# Mutating a minibinder against a farnesoic acid O-methyl transferase domain

The target is a farnesoic acid O-methyl transferase domain-containing protein from Valvatida, possibly just one domain of it.

Target sequence: MPFRLDFAVKIERDAAISLSENTTHGSIFAEMNIGGSVNGRAVMRPCYYVECPGVDATHDEAGLVDANEYRPFWIDYKGGVVRVGKGGQEVAFLEWDAGAHHQGVVTQVRIGIASWASANGDWVFYKFCE

Starting binder sequence: NNYNKLRIKIENISDEIDEDAKLLLILEFSDDKNFEPLSISSTVVILPELGVRLTVLSEDPKIEIVEEDKEKNFVKLRIVKEDGSVWVVEVVLQ

The two are predicted to dock like this:
């Protein structure tokens, strides 16, 4: 099922976004952390961080997020591939084939957001009018 | 035409800081649903059992708690903005 999310976030570090089939963390099939390693990289994991602390895709770039400025991003999921890009840019900076890890066809996508307990976040989500 | 937007500020108000703890908010991009509210607030809702203060950053929102399950650390919110847009947000502490 194709999926697209456009958003912006104002946060010091660790903007975490997850894609899941259900409302439980056990159904997360992709988790992105934008601004991890003290705002030094973006990573993607095949499940909830606590259950699988390794990373499957990494993009090294400092300053992806900012404590005082909204930074725009997009996430899409098409044909089993998750992509993350900066708002206004068509080329993704993070891309990962989630189908290889969860061994199934995802029929429903739900979006989770989080931050580490020590970092508060201001988020903007966009819903297109029909 | 303009896009509908939802601006949210999320603050951890817990007395304990656990660097591995995450607050999971599930966003549902759905139309208005028939819920009977359990409580209503304006711009800020305090969810003490989840350790969260959630602020809707818009001019005149209404935040309704429409479902609550303390055993699951779960609250469902219905956010109505002045422009008439409706957002349903499920807040779960994982």
């Amino acid at each position: 099922m194709p999926f697209r999310l456009d958003f912006a976030v104002k946060i010091e570090r660790d903007a975490a976004i997850s894609l899941s089939e259900n409302t439980t963390h056990g159904s997360i099939f992709a988790e992105m952390n934008i601004g991890g390693s003290v705002n030094g990289r973006a990573v993607m994991r095949p499940c909830y961080y606590v259950e699988c602390p390794g990373v499957d895709a990494t993009h090294d770039e400092a300053g992806l997020v900012d404590a005082n400025e909204y930074r725009p991003f997009w996430i899409d999921y098409k044909g089993g591939v998750v992509r993350v890009g900066k708002g206004g840019q068509e080329v993704a900076f993070l891309e990962w084939d989630a189908g290889a890890h969860h061994q199934g066809v995802v029929t429903q996508v739900r979006i989770g957001i989080a931050s580490w307990a020590s970092a508060n976040g201001d988020w903007v989500f966009y819903k297109f009018c029909e | 035409n303009n896009y509908n937007k939802l601006r949210i500020k999320i603050e951890n108000i817990s007395d304990e800081i656990d660097e591995d703890a995450k607050l999971l908010l599930i966003l549902e991009f759905s139309d208005d649903k028939n819920f009977e509210p359990l409580s209503i607030s304006s711009t800020v809702v305090i969810l003490p059992e989840l350790g969260v203060r959630l602020t809707v950053l818009s001019e005149d929102p209404k935040i309704e708690i429409v479902e609550e399950d303390k055993e699951k650390n779960f609250v469902k919110l219905r956010i109505v903005k002045e422009d008439g847009s409706v957002w349903v947000v499920e807040v779960v502490l994982q």

Every structure and binding effect here is predicted by computation rather than measured in a laboratory.

## Round 1: Binder positions 8, 21 and 29

Could isoleucine 8 to phenylalanine, alanine 21 to histidine and phenylalanine 29 to leucine together give the binder a tighter hold on the target?

Result: No, the predicted hold is looser, and the starting design remains the running best.

In that design, first-strand Ile8 forms a backbone hydrogen bond with target Trp123. Loop residue Ala21 grazes target Ser115, Trp116 and Ala117, while second-strand Phe29 rests against target Leu5, Ile111 and Lys127. The variant cannot be placed reliably on the target. Crowding at 8 or 21, or lost packing at 29, could be responsible, but we cannot separate them.

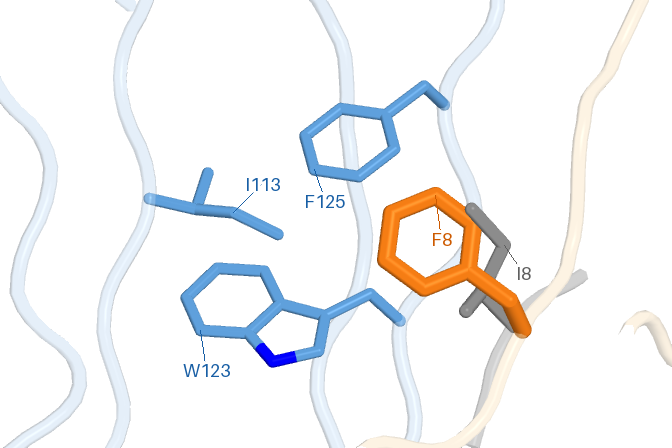
Isoleucine 8 to phenylalanine near target Ile113, Trp123 and Phe125, with the old side chain gray, the new one orange and target residues blue. Throughout, dashed lines are the polar contacts of just the one model drawn; the description keeps to bonds found in a majority of the models.

## Round 2: Binder position 30

What is the expected affinity change for the serine 30 to glutamine variant?

Result: None to speak of, so the mutation is not kept.

Ser30, in the second strand, only brushes target Lys127. Glutamine reaches farther but finds no lasting partner, so there seems to be little at stake here.

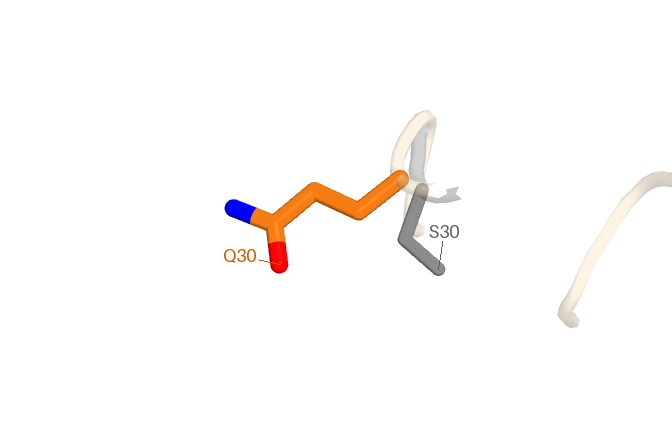
Serine 30 to glutamine, with no target residue near enough to draw.

## Round 3: Binder position 94

Does glutamine 94 to leucine give the target a stronger partner than the running best?

Result: No, the prediction is an equivalent one, and glutamine stays.

This residue ends the binder's last strand and lies against target His25. Leucine preserves the contact, which suggests that the polar amide is dispensable. Binder Asn1 also settles against target Phe128, without evident benefit.

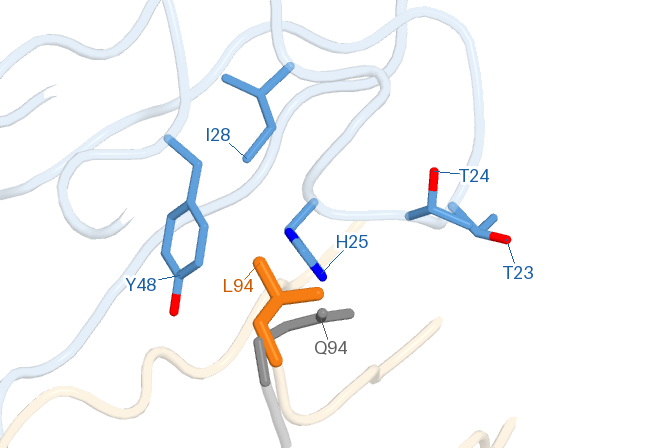
Glutamine 94 to leucine near target Thr23, Thr24, His25, Ile28 and Tyr48.

## Round 4: Binder position 23

What happens to binding when the binder carries leucine 23 to methionine?

Result: Predicted binding probably stays level, and leucine is retained.

Leu23, in the second strand, makes only glancing contact with target Ile113, Ala114 and Ser115. Methionine does the same, plausibly because it is a flexible hydrophobic residue of similar size.

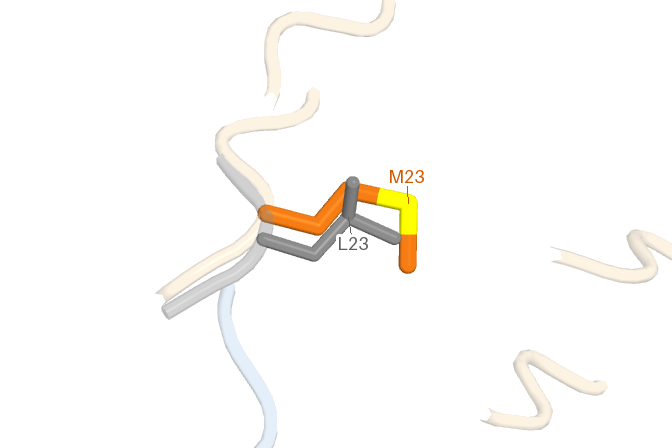
Leucine 23 to methionine, with no target residue within drawing range.

## Round 5: Binder position 94

How would glutamine 94 to asparagine change the interaction with the target?

Result: It likely wouldn't change the modelled interaction, so the running best stands.

The shorter amide still reaches target His25, and binder Ile26 picks up contact with target Thr23. With glutamine, leucine and asparagine faring alike, this terminal position appears undemanding.

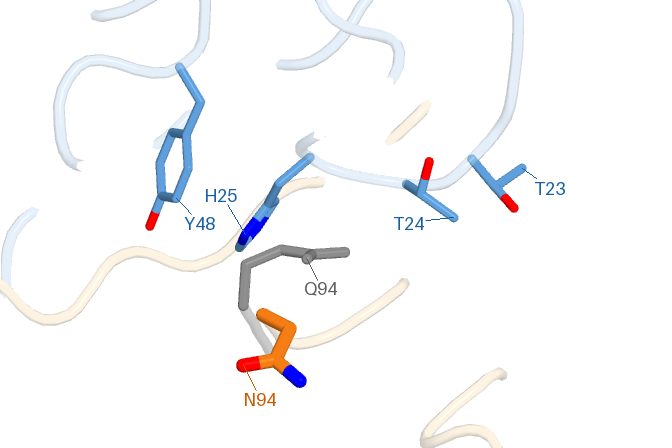
Glutamine 94 to asparagine beside target Thr23, Thr24, His25 and Tyr48.

## Round 6: Binder position 17

Could isoleucine 17 to methionine tighten the binder's hold?

Result: No, the computed hold stays similar, and the mutation is dropped.

From its loop, Ile17 skims target Ala117 and Ser118, while methionine skims only Ala117. Elsewhere, binder Asn2, Ile26 and Phe29 gain contact with target Cys129, Thr23 and Phe125, respectively. Added contacts need not mean a better design.

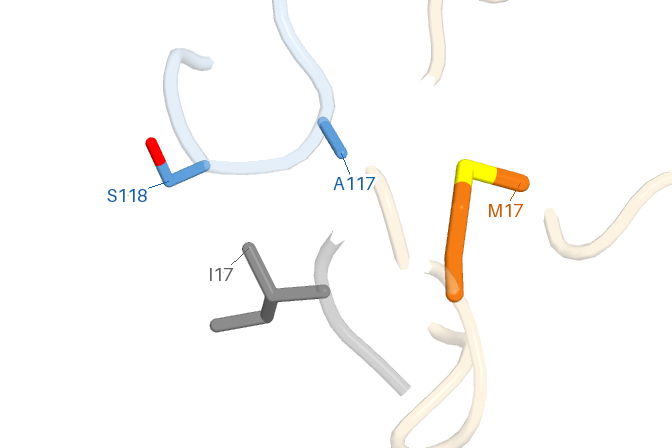
Isoleucine 17 to methionine next to target Ala117 and Ser118.

## Round 7: Binder position 28

What affinity change should we expect from glutamate 28 to arginine?

Result: A predicted increase, and this variant becomes the running best.

Glu28, in the second strand, has no stable contact with the target. Arginine lies against target Arg110, bringing like charges close. That would ordinarily repel, although arginines can stack their flat guanidinium groups.

Binder Leu23 also gains a backbone hydrogen bond with target Ser115, and binder Leu24 and Ile26 meet target Tyr48 and Thr23. Binder Phe29 leaves target Lys127, and binder Gln94 leaves target His25. The benefit may come from better seating of the strand more than from charge.

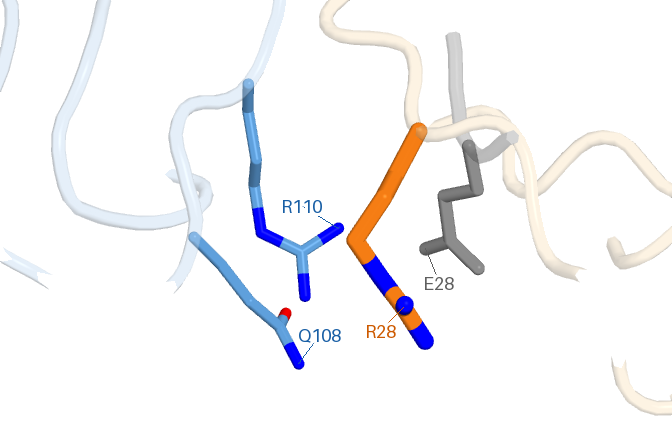
Glutamate 28 to arginine near target Gln108 and Arg110.

## Round 8: Binder position 24

Would leucine 24 to phenylalanine make a stronger partner for the target?

Result: No, it is predicted to make a weaker one, so leucine stays.

Leu24, in the second strand, nestles against target His25, Tyr48 and Gly112. Phenylalanine loses Tyr48, keeps the others and adds target Ser18, Ile28 and Ala114, while binder Gln94 returns to target His25. The ring touches more of the target, but its rigid bulk may fit this surface less comfortably.

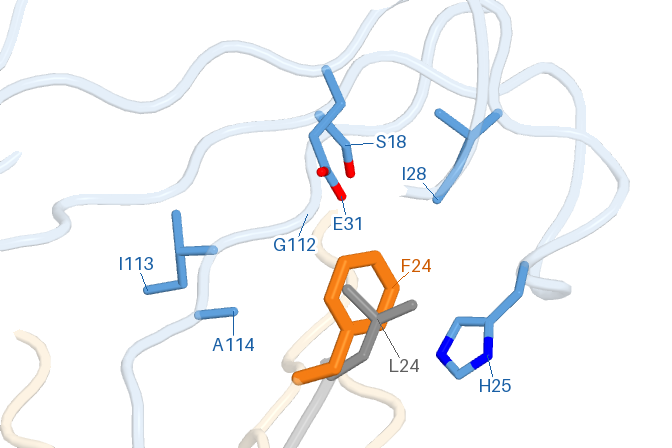
Leucine 24 to phenylalanine among target Ser18, His25, Ile28, Glu31 and Gly112 through Ala114.

## Round 9: Binder positions 7, 22 and 24

What happens to binding with arginine 7 to phenylalanine, lysine 22 to aspartate and leucine 24 to phenylalanine?

Result: Binding probably deteriorates in the model, and the running best is unchanged.

In the first strand, Phe7 leans on target Val124 as arginine does. In the second, Lys22 lies along target Ala114 and Trp116, whereas the short Asp22 only grazes that area. It also puts negative charge where the starting design pairs lysine with target Glu31. Phe24 again trades target Tyr48 for neighbors including Ser18 and Ile28.

Binder Lys9 gains a salt bridge with target Asp122, but binder Leu23 loses its backbone bond to target Ser115. Since Phe24 is unfavorable alone, we cannot assign blame to the other mutations.

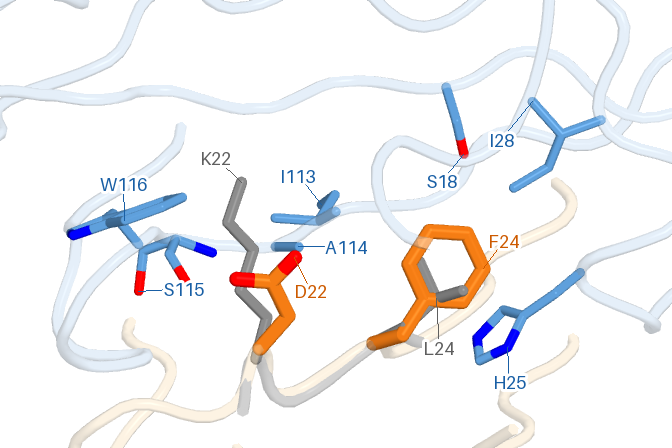
Leucine 24 to phenylalanine and lysine 22 to aspartate near target Ser18, His25, Ile28 and Ile113 through Trp116.

## Round 10: Binder position 3

How would tyrosine 3 to isoleucine alter the interaction?

Result: The predicted interaction would likely be unchanged, and tyrosine is kept.

Both side chains sit against target Tyr126 and Phe128 from the binder's opening loop. Nonpolar contact seems sufficient here, with no special need for a ring or hydroxyl.

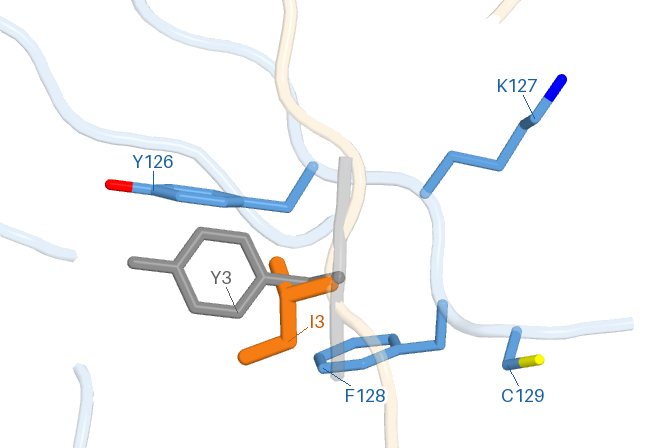
Tyrosine 3 to isoleucine alongside target Tyr126, Lys127, Phe128 and Cys129.

## Round 11: Binder position 76

Could lysine 76 to arginine give the binder a firmer grip?

Result: Yes, the predicted grip is firmer, and Arg76 joins Arg28 in the running best.

Neither lysine nor arginine at this sixth-strand position keeps contact with the target, and both are positively charged. The contacts do not explain the gain, though an effect on the binder's own fold is possible.

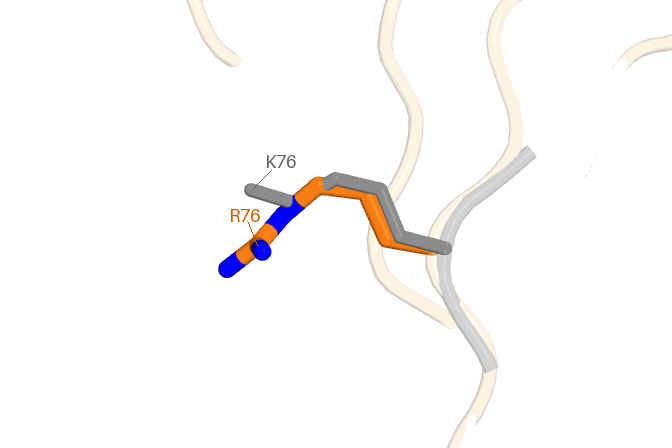
Lysine 76 to arginine, with no target residue close enough to show.

## Round 12: Binder position 29

What is the expected affinity change for phenylalanine 29 to alanine?

Result: A large predicted decrease, so phenylalanine stays.

In the running best, this second-strand ring presses against target Ile111 and Phe125. With only a methyl group in its place, no dependable binding arrangement emerges. The ring probably serves as a hydrophobic anchor. That fits round 1, although Leu29 there comes with other mutations.

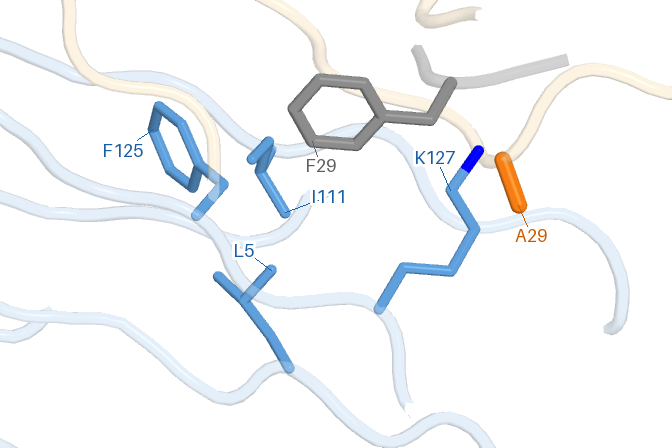
Phenylalanine 29 to alanine, overlaid on the earlier design's pose, with target Leu5, Ile111, Phe125 and Lys127.

## Round 13: Binder positions 49, 59 and 65

Do glutamate 49 to glycine, glutamate 59 to proline and isoleucine 65 to valine give the target a stronger partner?

Result: No, the modelled partner is equivalent, and this combination is set aside.

Positions 49 and 59 lie in loops and 65 in the fifth strand, and none holds a lasting target contact before or after. Glycine frees a backbone and proline restrains it, but a level outcome cannot tell us whether each mutation is neutral or their effects cancel.

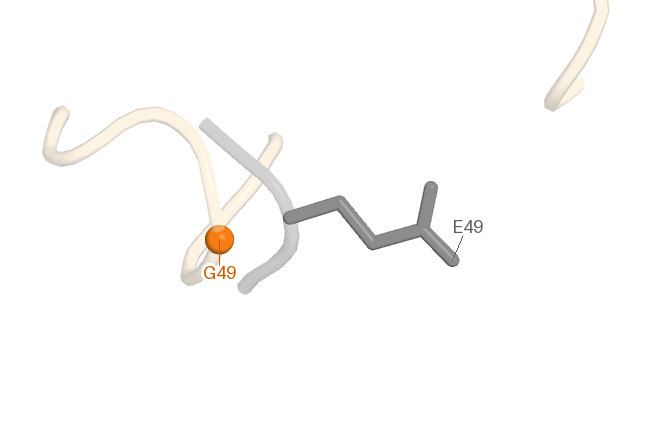
Glutamate 49 to glycine, with no target residue near enough to appear.

## Round 14: Binder positions 28, 59 and 80

What happens to binding when the binder carries arginine 28 to glutamate, glutamate 59 to proline and valine 80 to threonine?

Result: Predicted binding probably improves, and all three mutations enter the running best.

The restored Glu28 lies against target Arg110 and forms a salt bridge, replacing like charges with opposite ones. Loop position 59 and sixth-strand position 80 remain without steady target contact. Binder Ile8, Ile10 and Leu57 gain packing on target Ile113, Ser115 and His25, respectively. Binder Asn2 loses a backbone bond with target Cys129, and binder Tyr3 leaves target Tyr126 and Phe128.

Can we credit the salt bridge? Not alone: the starting Glu28 does not form it, and arginine outdoes glutamate in round 7. The other mutations may help position the strand, but none is isolated here.

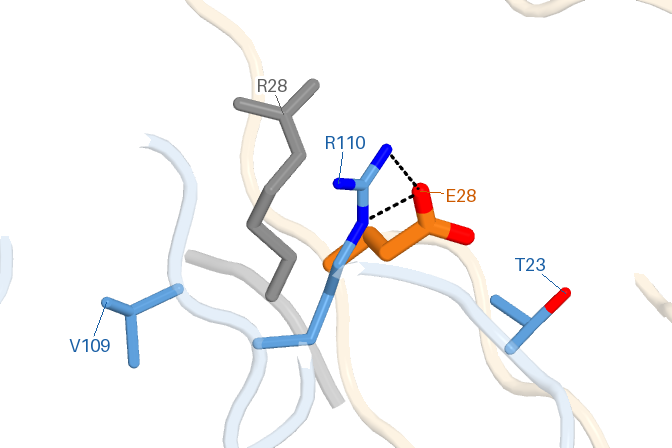
Arginine 28 to glutamate near target Thr23, Val109 and Arg110.

## Round 15: Binder position 65

How would isoleucine 65 to valine, on its own, change the interaction?

Result: It is predicted to strengthen it, and Val65 is carried forward.

Neither residue makes steady contact with the target from the fifth strand. However, binder Leu27 gains contact with target Ile113, and binder Phe29 with target Phe125. Removing a carbon may let the binder settle differently. The same mutation is part of the level result in round 13, so its value may depend on the surrounding sequence.

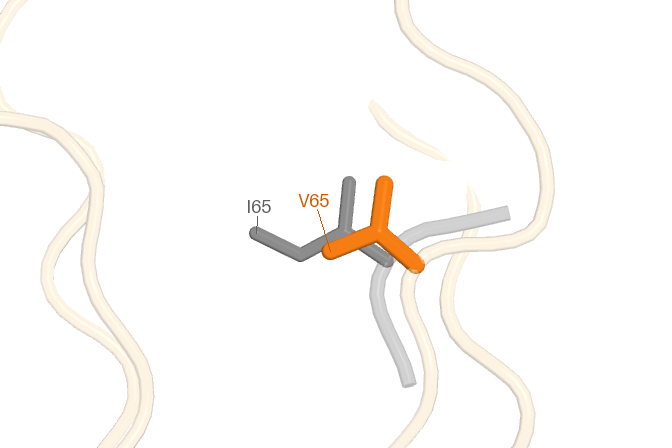
Isoleucine 65 to valine, with no target residue in drawing range.

## Round 16: Binder position 23

Could leucine 23 to tyrosine give the binder a tighter hold?

Result: No, the predicted hold is far looser, and the running best stands.

Leu23 bonds through its backbone to target Ser115, while the tyrosine variant has no trustworthy placement on the target. Since methionine is tolerated in round 4, the trouble may be a rigid, bulky ring disturbing the second strand.

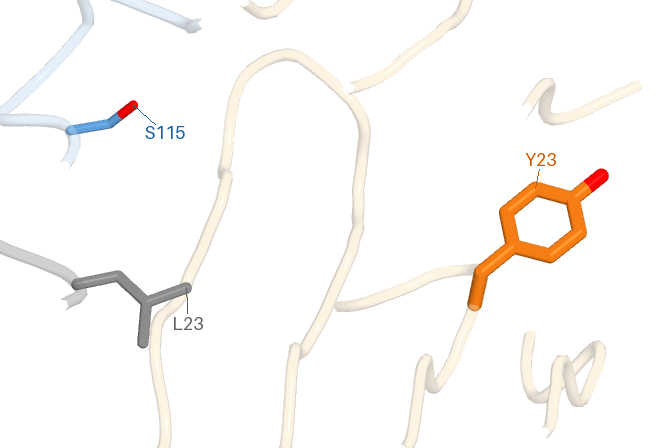
Leucine 23 to tyrosine, superimposed on the earlier design's pose, with target Ser115.

## What does this target want from a binder?

The overall best design comes from round 15. It is predicted to bind far better than the start, with a confidently modelled interface. It carries Pro59, Val65, Arg76 and Thr80, none in steady contact with the target, and has its original Glu28 back.

Final binder sequence: NNYNKLRIKIENISDEIDEDAKLLLILEFSDDKNFEPLSISSTVVILPELGVRLTVLSPDPKIEVVEEDKEKNFVRLRITKEDGSVWVVEVVLQ

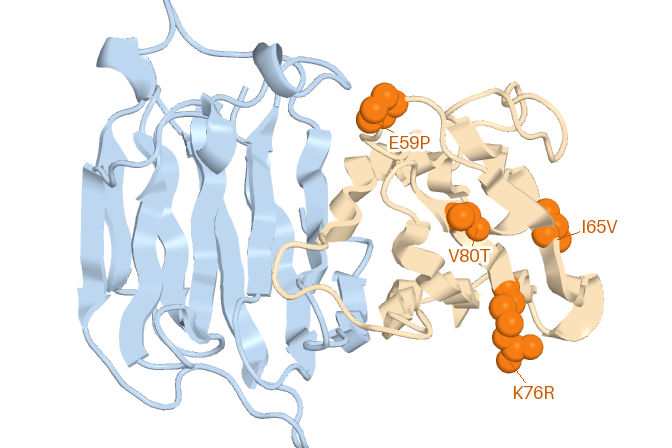
The final complex, with the target pale blue, the binder pale orange and side chains that differ from the start as orange spheres.

The predictions favor two binder strands that pair with the target's backbone. In the first, Asn4, Leu6, Ile8 and Ile10 bond to target Lys127, Phe125, Trp123 and Gly121. Along the second and its preceding loop, Ala21, Leu23, Leu25 and Leu27 bond to target Ala117, Ser115, Ile113 and Ile111.

Hydrophobic side chains accompany this pairing. Binder Ile8, Ile10 and Leu27 cover target Ile113, and binder Ile8, Leu27 and Phe29 meet target Phe125. Opposite charges flank them, with binder Arg7, Lys22 and Glu28 facing target Asp122, Glu31 and Arg110, though no round isolates the value of these salt bridges. Binder positions 3, 17, 30 and 94 tolerate the replacements tried.

Above all, the predictions favor a large hydrophobic ring at binder position 29 and medium-sized, nonaromatic side chains at 23 and 24. They argue against cutting Phe29 down to alanine, or placing tyrosine at 23 or phenylalanine at 24.